# Mutating a helical minibinder against a bacterial PIN domain-containing protein

The target, a bacterial PIN domain-containing protein: MDIVSDASAFLAVALNEADREWVIEKTSGCGIISPEVLPYEIGNALIAVKRKGRLTDREVLWAFDVAQSIAVRLVSVKIHDALRIATRFNIYAYDAYYVECCLENRLPLMSLDERMCEVARKLGIKVVG

The starting binder, 63 residues long: MTKEEIRKLHGEFFYATSDTTNTARKLIRKLGGKEKKKLEKAVDEHLATAKEIANIFKELLSQ

Here is the predicted structure of the unmutated complex.
Amino acid sequence: MDIVSDASAFLAVALNEADREWVIEKTSGCGIISPEVLPYEIGNALIAVKRKGRLTDREVLWAFDVAQSIAVRLVSVKIHDALRIATRFNIYAYDAYYVECCLENRLPLMSLDERMCEVARKLGIKVVG
Amino acid sequence: MTKEEIRKLHGEFFYATSDTTNTARKLIRKLGGKEKKKLEKAVDEHLATAKEIANIFKELLSQ
Repeated sequence: MDIVSDASAFLAVALNEADREWVIEKTSGCGIISPEVLPYEIGNALIAVKRKGRLTDREVLWAFDVAQSIAVRLVSVKIHDALRIATRFNIYAYDAYYVECCLENRLPLMSLDERMCEVARKLGIKVVG
Repeated sequence: MTKEEIRKLHGEFFYATSDTTNTARKLIRKLGGKEKKKLEKAVDEHLATAKEIANIFKELLSQ
């Protein structure tokens, strides 16, 4: 089974967050597909965690290397279609790219971001969990 | 071996890599001096090797 996953799921595992176990359970044996922006979102999120004092410089690089150890098929998405979602639901474009990726590929969404999951459900996308 | 079986083993490898790295990080934060630097270097080397293994999984999944 293939799923679309966002940065939140990767970070939960890489940083040993509370939802780590749930992510592992739900992704076991799955093929992972994500928009091409995923590695940049992971990097941005890791710097945000560092700026809050929760990671050292070295730990940012380690967490990124851990996140990059999983095989992900990176795909493009139709940006105009994603932006229609972003404006309709008043969400950030980066979140809309994942929702659009689900629609274009007819795949369920794996995310710990509740707002992204809510938007996905309103569009008829199955949310893992 | 099916692609589904390879994906499951790859996931187990990813999760084990994450566990090892996070465990080492907790200890590194409590160490100082020579012991801390030694463990930091070991984590760097572990992740370099883990990257090699991850690349093999990626190759198997692309066949």

The binder lays two helices across a mostly helical site. The target offers nonpolar side chains at Val13, Ile24, Trp62, Val66 and Ile70, charges at Arg20, Arg58, Glu59 and Asp65, and accessible backbone around Gly29 and Ala71. All structures and binding effects here, however plausible, are predictions rather than measurements.

Each trial is compared with the parent sequence, the best design so far, which changes only where stated.

## Trial 1: K8Y, F14V, Y15F, D19P

What do these mutations in the first helix do?

Prediction: Computed binding goes down sharply. In the parent sequence, Phe14 rests on target Val13, Val66 and Ile70, Tyr15 hydrogen-bonds to target Thr27, and Asp19 pairs with target Arg20. The variant cannot be placed reliably, but a lost ring, hydroxyl and charge, plus a helix-straining proline, could all contribute.

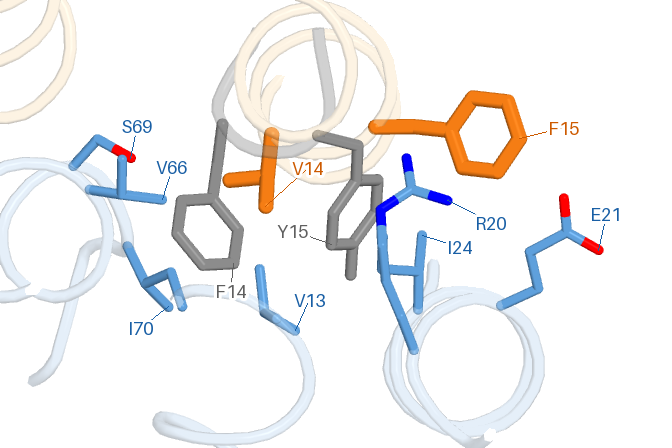
Y15F and F14V near target Val13, Ile24 and Ile70, with old side chains gray, new ones orange and target residues blue. The close-ups each come from a single predicted structure, whose polar contacts are dashed; the text follows the consensus of the predictions, so the two can differ.

## Trial 2: H10N, N22Y

How does the binder fare with a smaller residue 10 and a larger residue 22?

Prediction: It ranks far higher and becomes the parent sequence. Binder Asn10 keeps histidine's hydrogen bond to the target backbone at Ala71, though not at Ser69. Binder Tyr22 still meets target Asn16 but loses a backbone bond to target Ala14. Binder Phe14 and Thr17 now reach target Phe10 and Ser69, respectively, so the pair may seat the helix better.

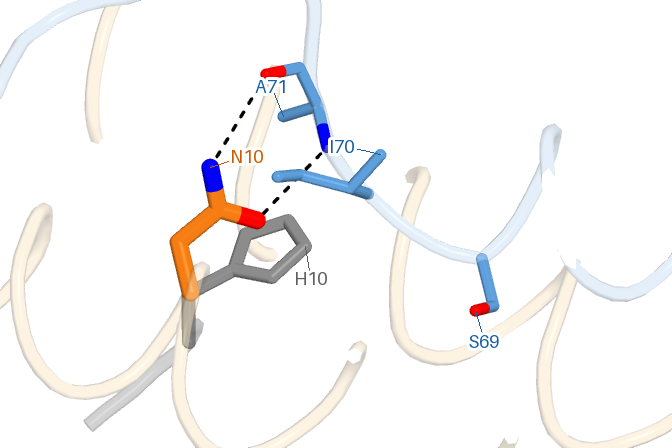
H10N beside target Ser69, Ile70 and Ala71.

## Trial 3: N10M, Y15F, S18W, I28V

What follows from this more hydrophobic face?

Prediction: Predicted binding is much weaker. Binder Met10 gives up the hydrogen bond to target Ala71. Binder Trp18 spreads over target Val13, Ala14 and Val66 but loses serine's bond to target Arg20. The added packing may not repay the lost polar contacts.

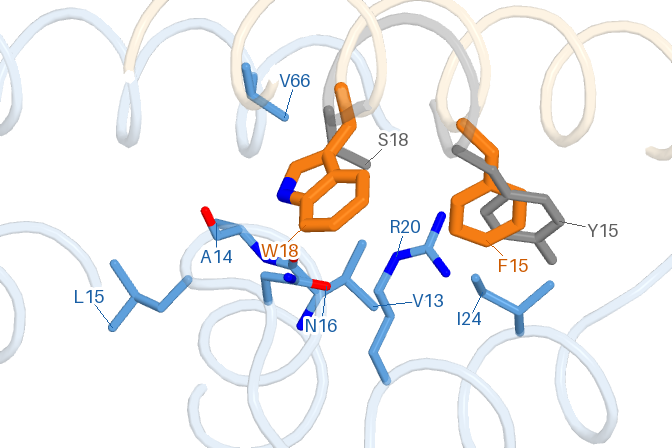
S18W and Y15F among target Val13, Ala14, Arg20 and Ile24.

## Trial 4: T21L, A50Y

What happens when each helix gains bulk?

Prediction: The variant ranks lower. Binder Leu21 adds target Trp62 to threonine's contact with target Val66, while binder Tyr50 finds no lasting partner. Contacts shift along the first helix, suggesting that it sits differently.

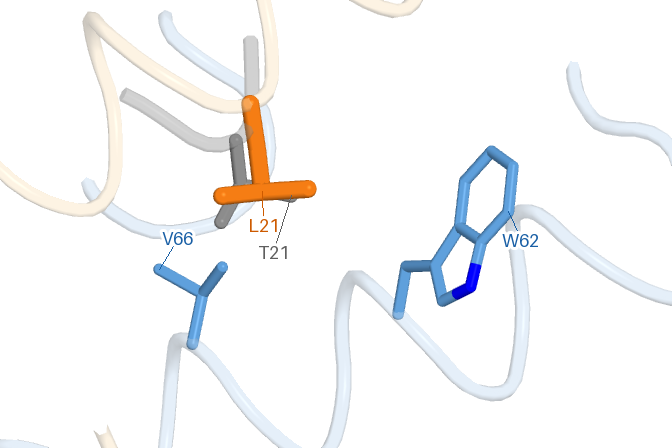
T21L next to target Trp62 and Val66.

## Trial 5: F14Y, R29F, A54Q, F57W

How does the site receive new aromatics and a glutamine?

Prediction: The set is predicted to be very harmful, and the binder's placement is uncertain. Binder Tyr14 would bring a hydroxyl into a nonpolar patch, and binder Phe29 cannot keep arginine's salt bridge to target Glu59. Either could matter, as could crowding at binder position 54.

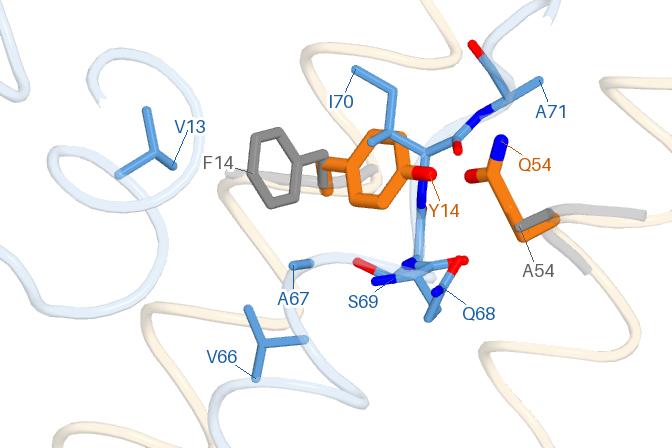
F14Y and A54Q, overlaid on the parent sequence's pose, near target Val13, Val66, Ser69 and Ile70.

## Trial 6: L47Y, F57D

Where do these second-helix mutations rank?

Prediction: They rank far lower. Binder Tyr47 touches target Trp62, Asp65 and Val66, as leucine does. Binder Phe57 only grazes target Ala71, and aspartate there makes no stable contact, so any cost of that swap may lie in the binder's own fold.

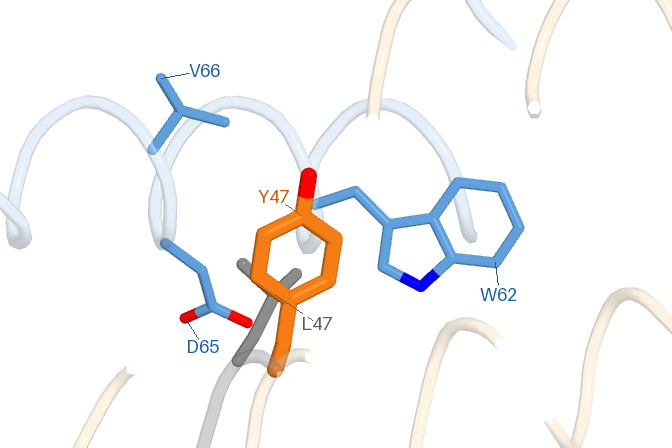
L47Y against target Trp62, Asp65 and Val66.

## Trial 7: A54S

Does adding a hydroxyl matter here?

Prediction: Computed binding is about unchanged. Binder Ser54 hydrogen-bonds to the backbone of target Gln68 and Ser69 but loses alanine's contact with target Ile70. The new bonds may only offset that loss and the cost of shedding water.

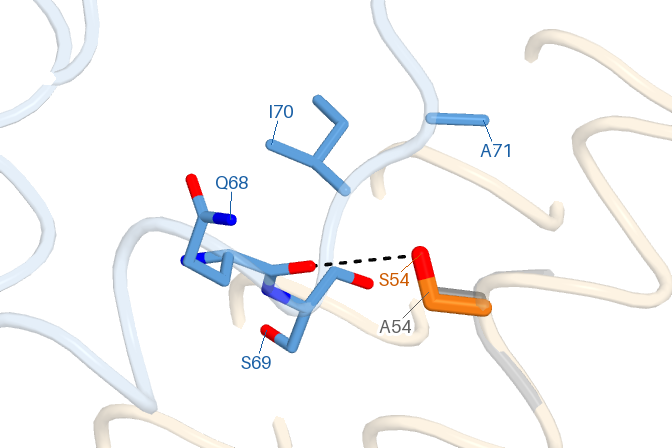
A54S beside target Gln68, Ser69 and Ile70.

## Trial 8: E4K, F14V, A54T, F57A

What is the effect of a set that replaces two phenylalanines?

Prediction: Predicted affinity is much lower. Binder Val14 reaches target Ser69 and Ile70 but loses the ring's contacts with target Phe10, Val13 and Val66. That is a plausible cause, although binder Thr54 also loses target Ile70 and binder Ala57 may loosen the fold.

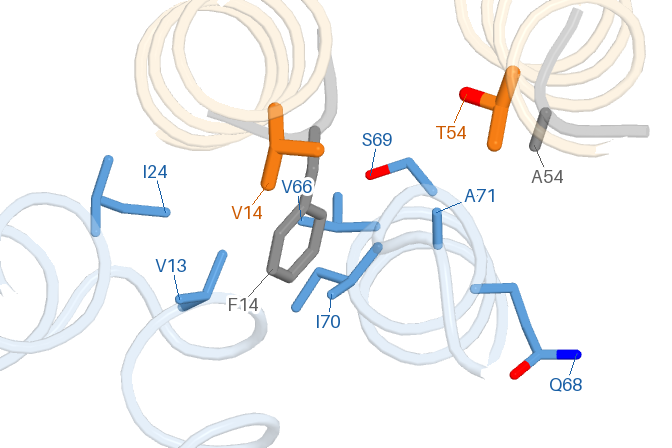
F14V and A54T near target Val13, Val66, Ser69 and Ile70.

## Trial 9: G11F, R29K

What comes of adding a ring and exchanging one positive residue for another?

Prediction: Computed binding goes down. Unlike glycine, binder Phe11 packs broadly, including on target Thr27, Ile32 and Ile70. Binder Lys29, however, loses arginine's salt bridge to target Glu59 and its bond to the backbone of target Arg54. Charge alone seems unable to preserve those contacts, though either mutation could be responsible.

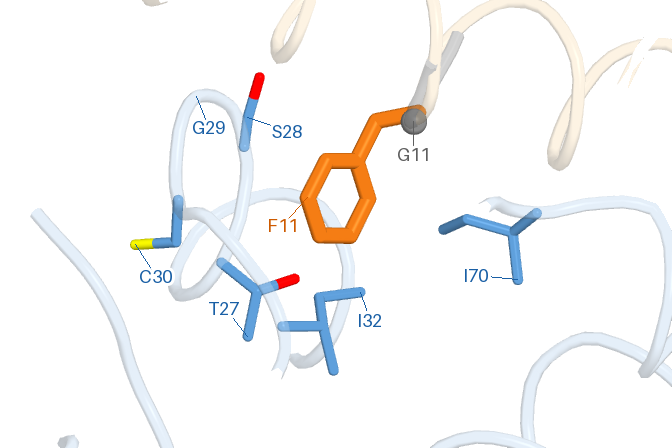
G11F among target Thr27, Ser28, Cys30, Ile32 and Ile70.

## Trial 10: K8N, N10M, S18L, D44Q

How does the design respond when these polar residues are replaced?

Prediction: Predicted binding is far weaker, with no dependable model of the complex. The mutations remove side chains that bond to the target in the parent sequence: Asn10 to target Ala71, Ser18 to target Arg20, and Asp44 to target Arg58 and Trp62. Those losses may add up.

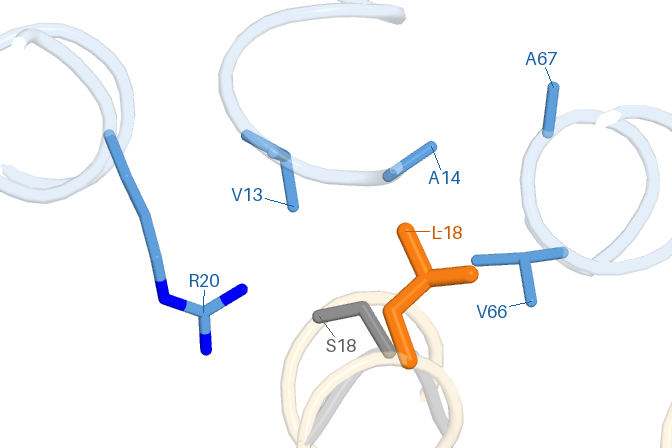
S18L, overlaid on the parent sequence's pose, near target Val13, Ala14 and Arg20.

## Trial 11: L47Y

What does this tyrosine do alone?

Prediction: It is predicted to be harmful, though less so than with F57D. Binder residue 47 still meets target Trp62, Asp65 and Val66, but binder Arg7 and Tyr15 lose their bonds to target Asp2 and Arg20. The larger ring may nudge the whole binder.

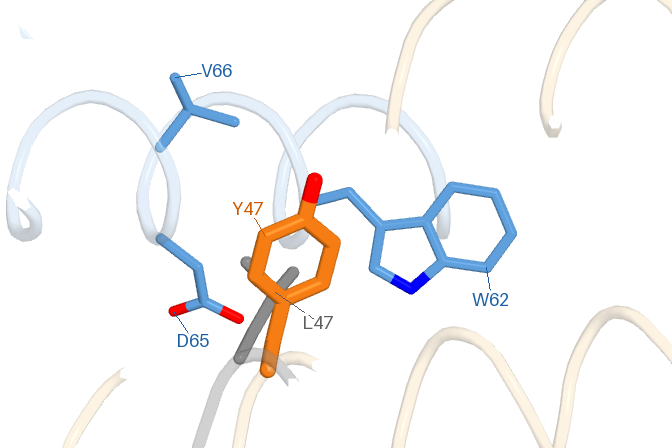
L47Y with target Trp62, Asp65 and Val66.

## Trial 12: R7L, S18H

Which way does this pair move the design?

Prediction: It ranks lower. Binder Leu7 stays against target Gly29 through Gly31 without arginine's salt bridge to target Asp2. Binder His18 gains a hydrogen bond to target Asn16, yet binder Phe14 leaves target Phe10. Bulk at position 18 may displace the helix.

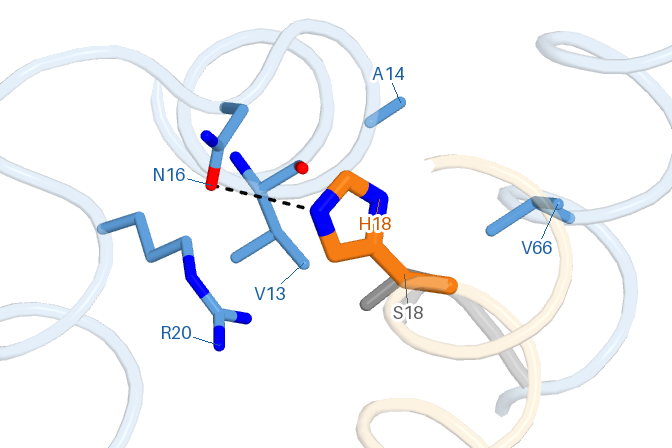
S18H among target Val13, Ala14, Asn16 and Arg20.

## Trial 13: E4D, R25L, D44P, A54S

What results from these mutations across both helices?

Prediction: Predicted affinity is lower. Binder Pro44 still touches target Trp62 but loses aspartate's hydrogen bond to it and the salt bridge to target Arg58. Since binder Leu25 keeps target Glu59 and A54S alone is predicted to be harmless, the proline is the likeliest cause.

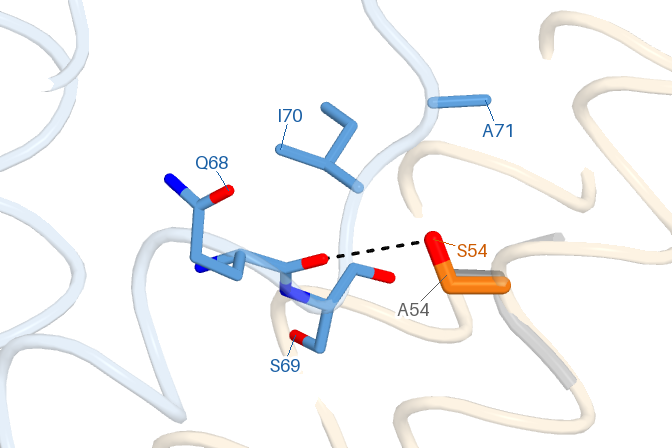
A54S near target Gln68 and Ser69.

## Trial 14: R7K, T21I, R25P, L61D

How does this combination compare with the parent sequence?

Prediction: Computed binding goes down steeply. Binder Lys7 keeps the salt bridge to target Asp2, binder Ile21 and Pro25 gain target Trp62, and binder Asp61 meets target Ala71. These contacts do not explain the drop; proline may destabilize the first helix.

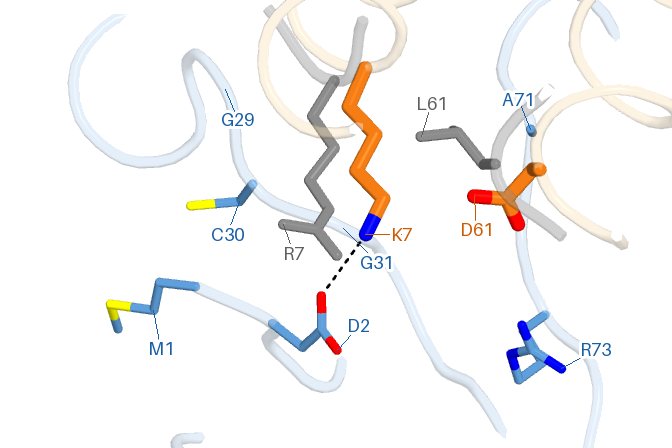
R7K and L61D near target Asp2, Cys30, Gly31 and Ala71.

## Trial 15: R7N

What if a short, neutral amide replaces arginine?

Prediction: Predicted binding is stronger, and R7N joins the parent sequence. Binder Asn7 loses the salt bridge to target Asp2 but still lies on target Gly29 through Gly31, while binder Tyr15 gains target Val13. A compact polar group may suit this glycine-rich stretch, where backbone is easy to reach.

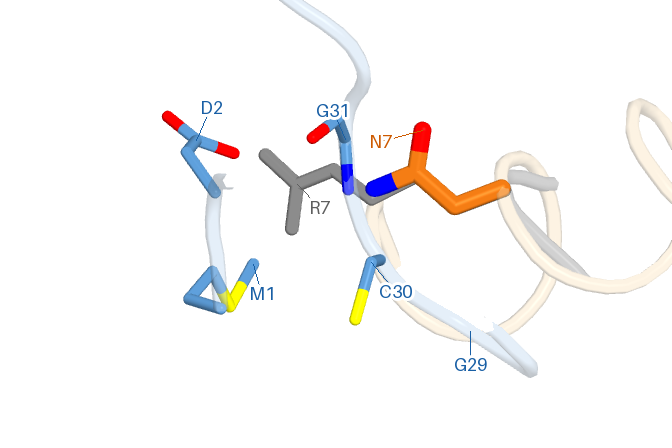
R7N beside target Asp2, Gly29, Cys30 and Gly31.

## Trial 16: Y15V, S18A, R25V, K58A

What happens when four side chains shrink together?

Prediction: Computed binding goes up, and all four mutations are carried forward. Binder Val15 keeps target Ile24 and binder Ala18 keeps target Val13, although both positions lose their hydrogen bonds. Binder Val25 adds target Trp62, and binder residue 58 stays peripheral. Compact nonpolar groups may fit this face better, but no single mutation can be credited.

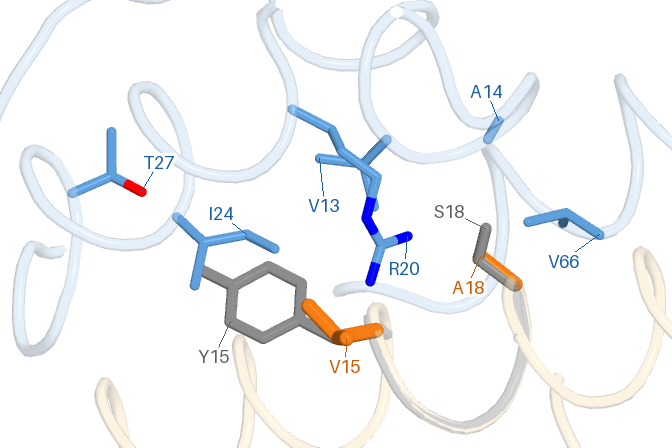
Y15V and S18A near target Val13, Arg20, Ile24 and Thr27.

## Trial 17: Y22M

How does a flexible chain compare with the ring?

Prediction: The swap is predicted to be harmless but brings no clear gain, so binder Tyr22 stays. Both side chains lie against target Asn16, suggesting that this contact needs no aromatic ring.

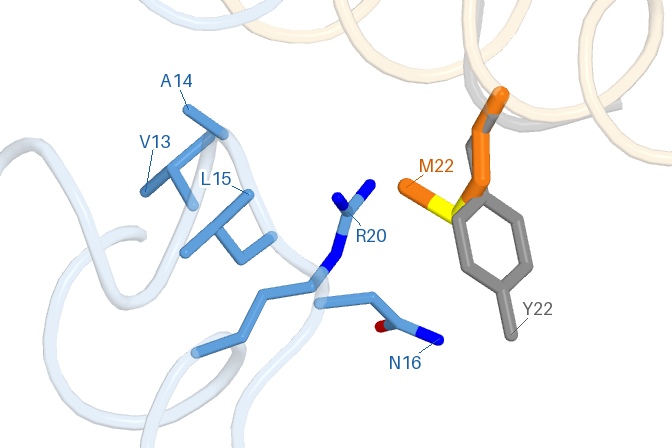
Y22M beside target Asn16 and its neighbors.

## Trial 18: K51R

Does the choice of positive residue matter here?

Prediction: The variant ranks about level, and binder Lys51 stays. Arginine trades lysine's packing on target Gln68 for a salt bridge to target Asp65, apparently an even exchange.

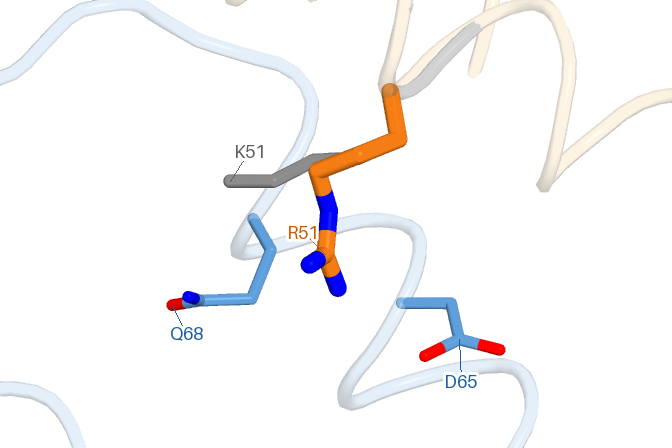
K51R with target Asp65 and Gln68.

## What this target wants from a binder

The best design carries R7N, H10N, Y15V, S18A, N22Y, R25V and K58A. It ranks far higher than the start, and its interface is confidently predicted.

Its sequence: MTKEEINKLNGEFFVATADTTYTAVKLIRKLGGKEKKKLEKAVDEHLATAKEIANIFAELLSQ

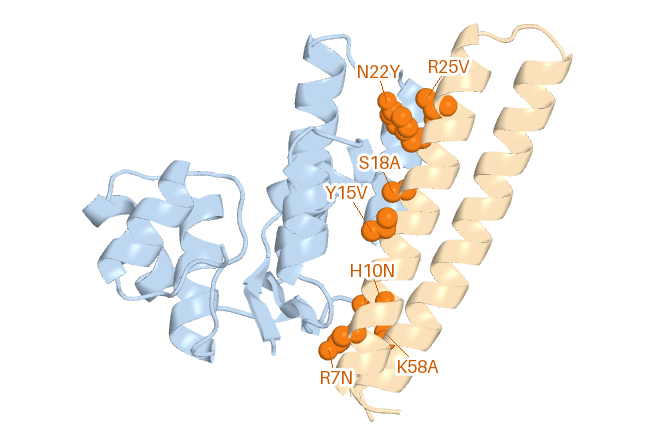
The final complex, with the target pale blue, the binder pale orange and side chains that differ from the start as orange spheres.

The predictions favor a nonpolar center: binder Phe14 on target Phe10, Val13, Val66 and Ile70, and binder Val25, Ile28, Val43 and Leu47 around target Trp62. Compact side chains suit binder positions 15, 18 and 54, while position 22 accepts tyrosine or methionine.

Around that center, they favor asparagines at binder positions 7 and 10, which hydrogen-bond to the target backbone at Gly29 and Ala71. The best design also retains salt bridges from binder Asp19, Arg29 and Asp44 to target Arg20, Glu59 and Arg58, respectively, though none is tested alone.

The predictions disfavor tyrosine at binder position 47. With less certainty, because these mutations come in groups, they also disfavor prolines within the helices, bulk at binder position 18, and replacing binder Phe14 or Phe57. An extra hydrogen bond or salt bridge does not by itself ensure higher predicted affinity.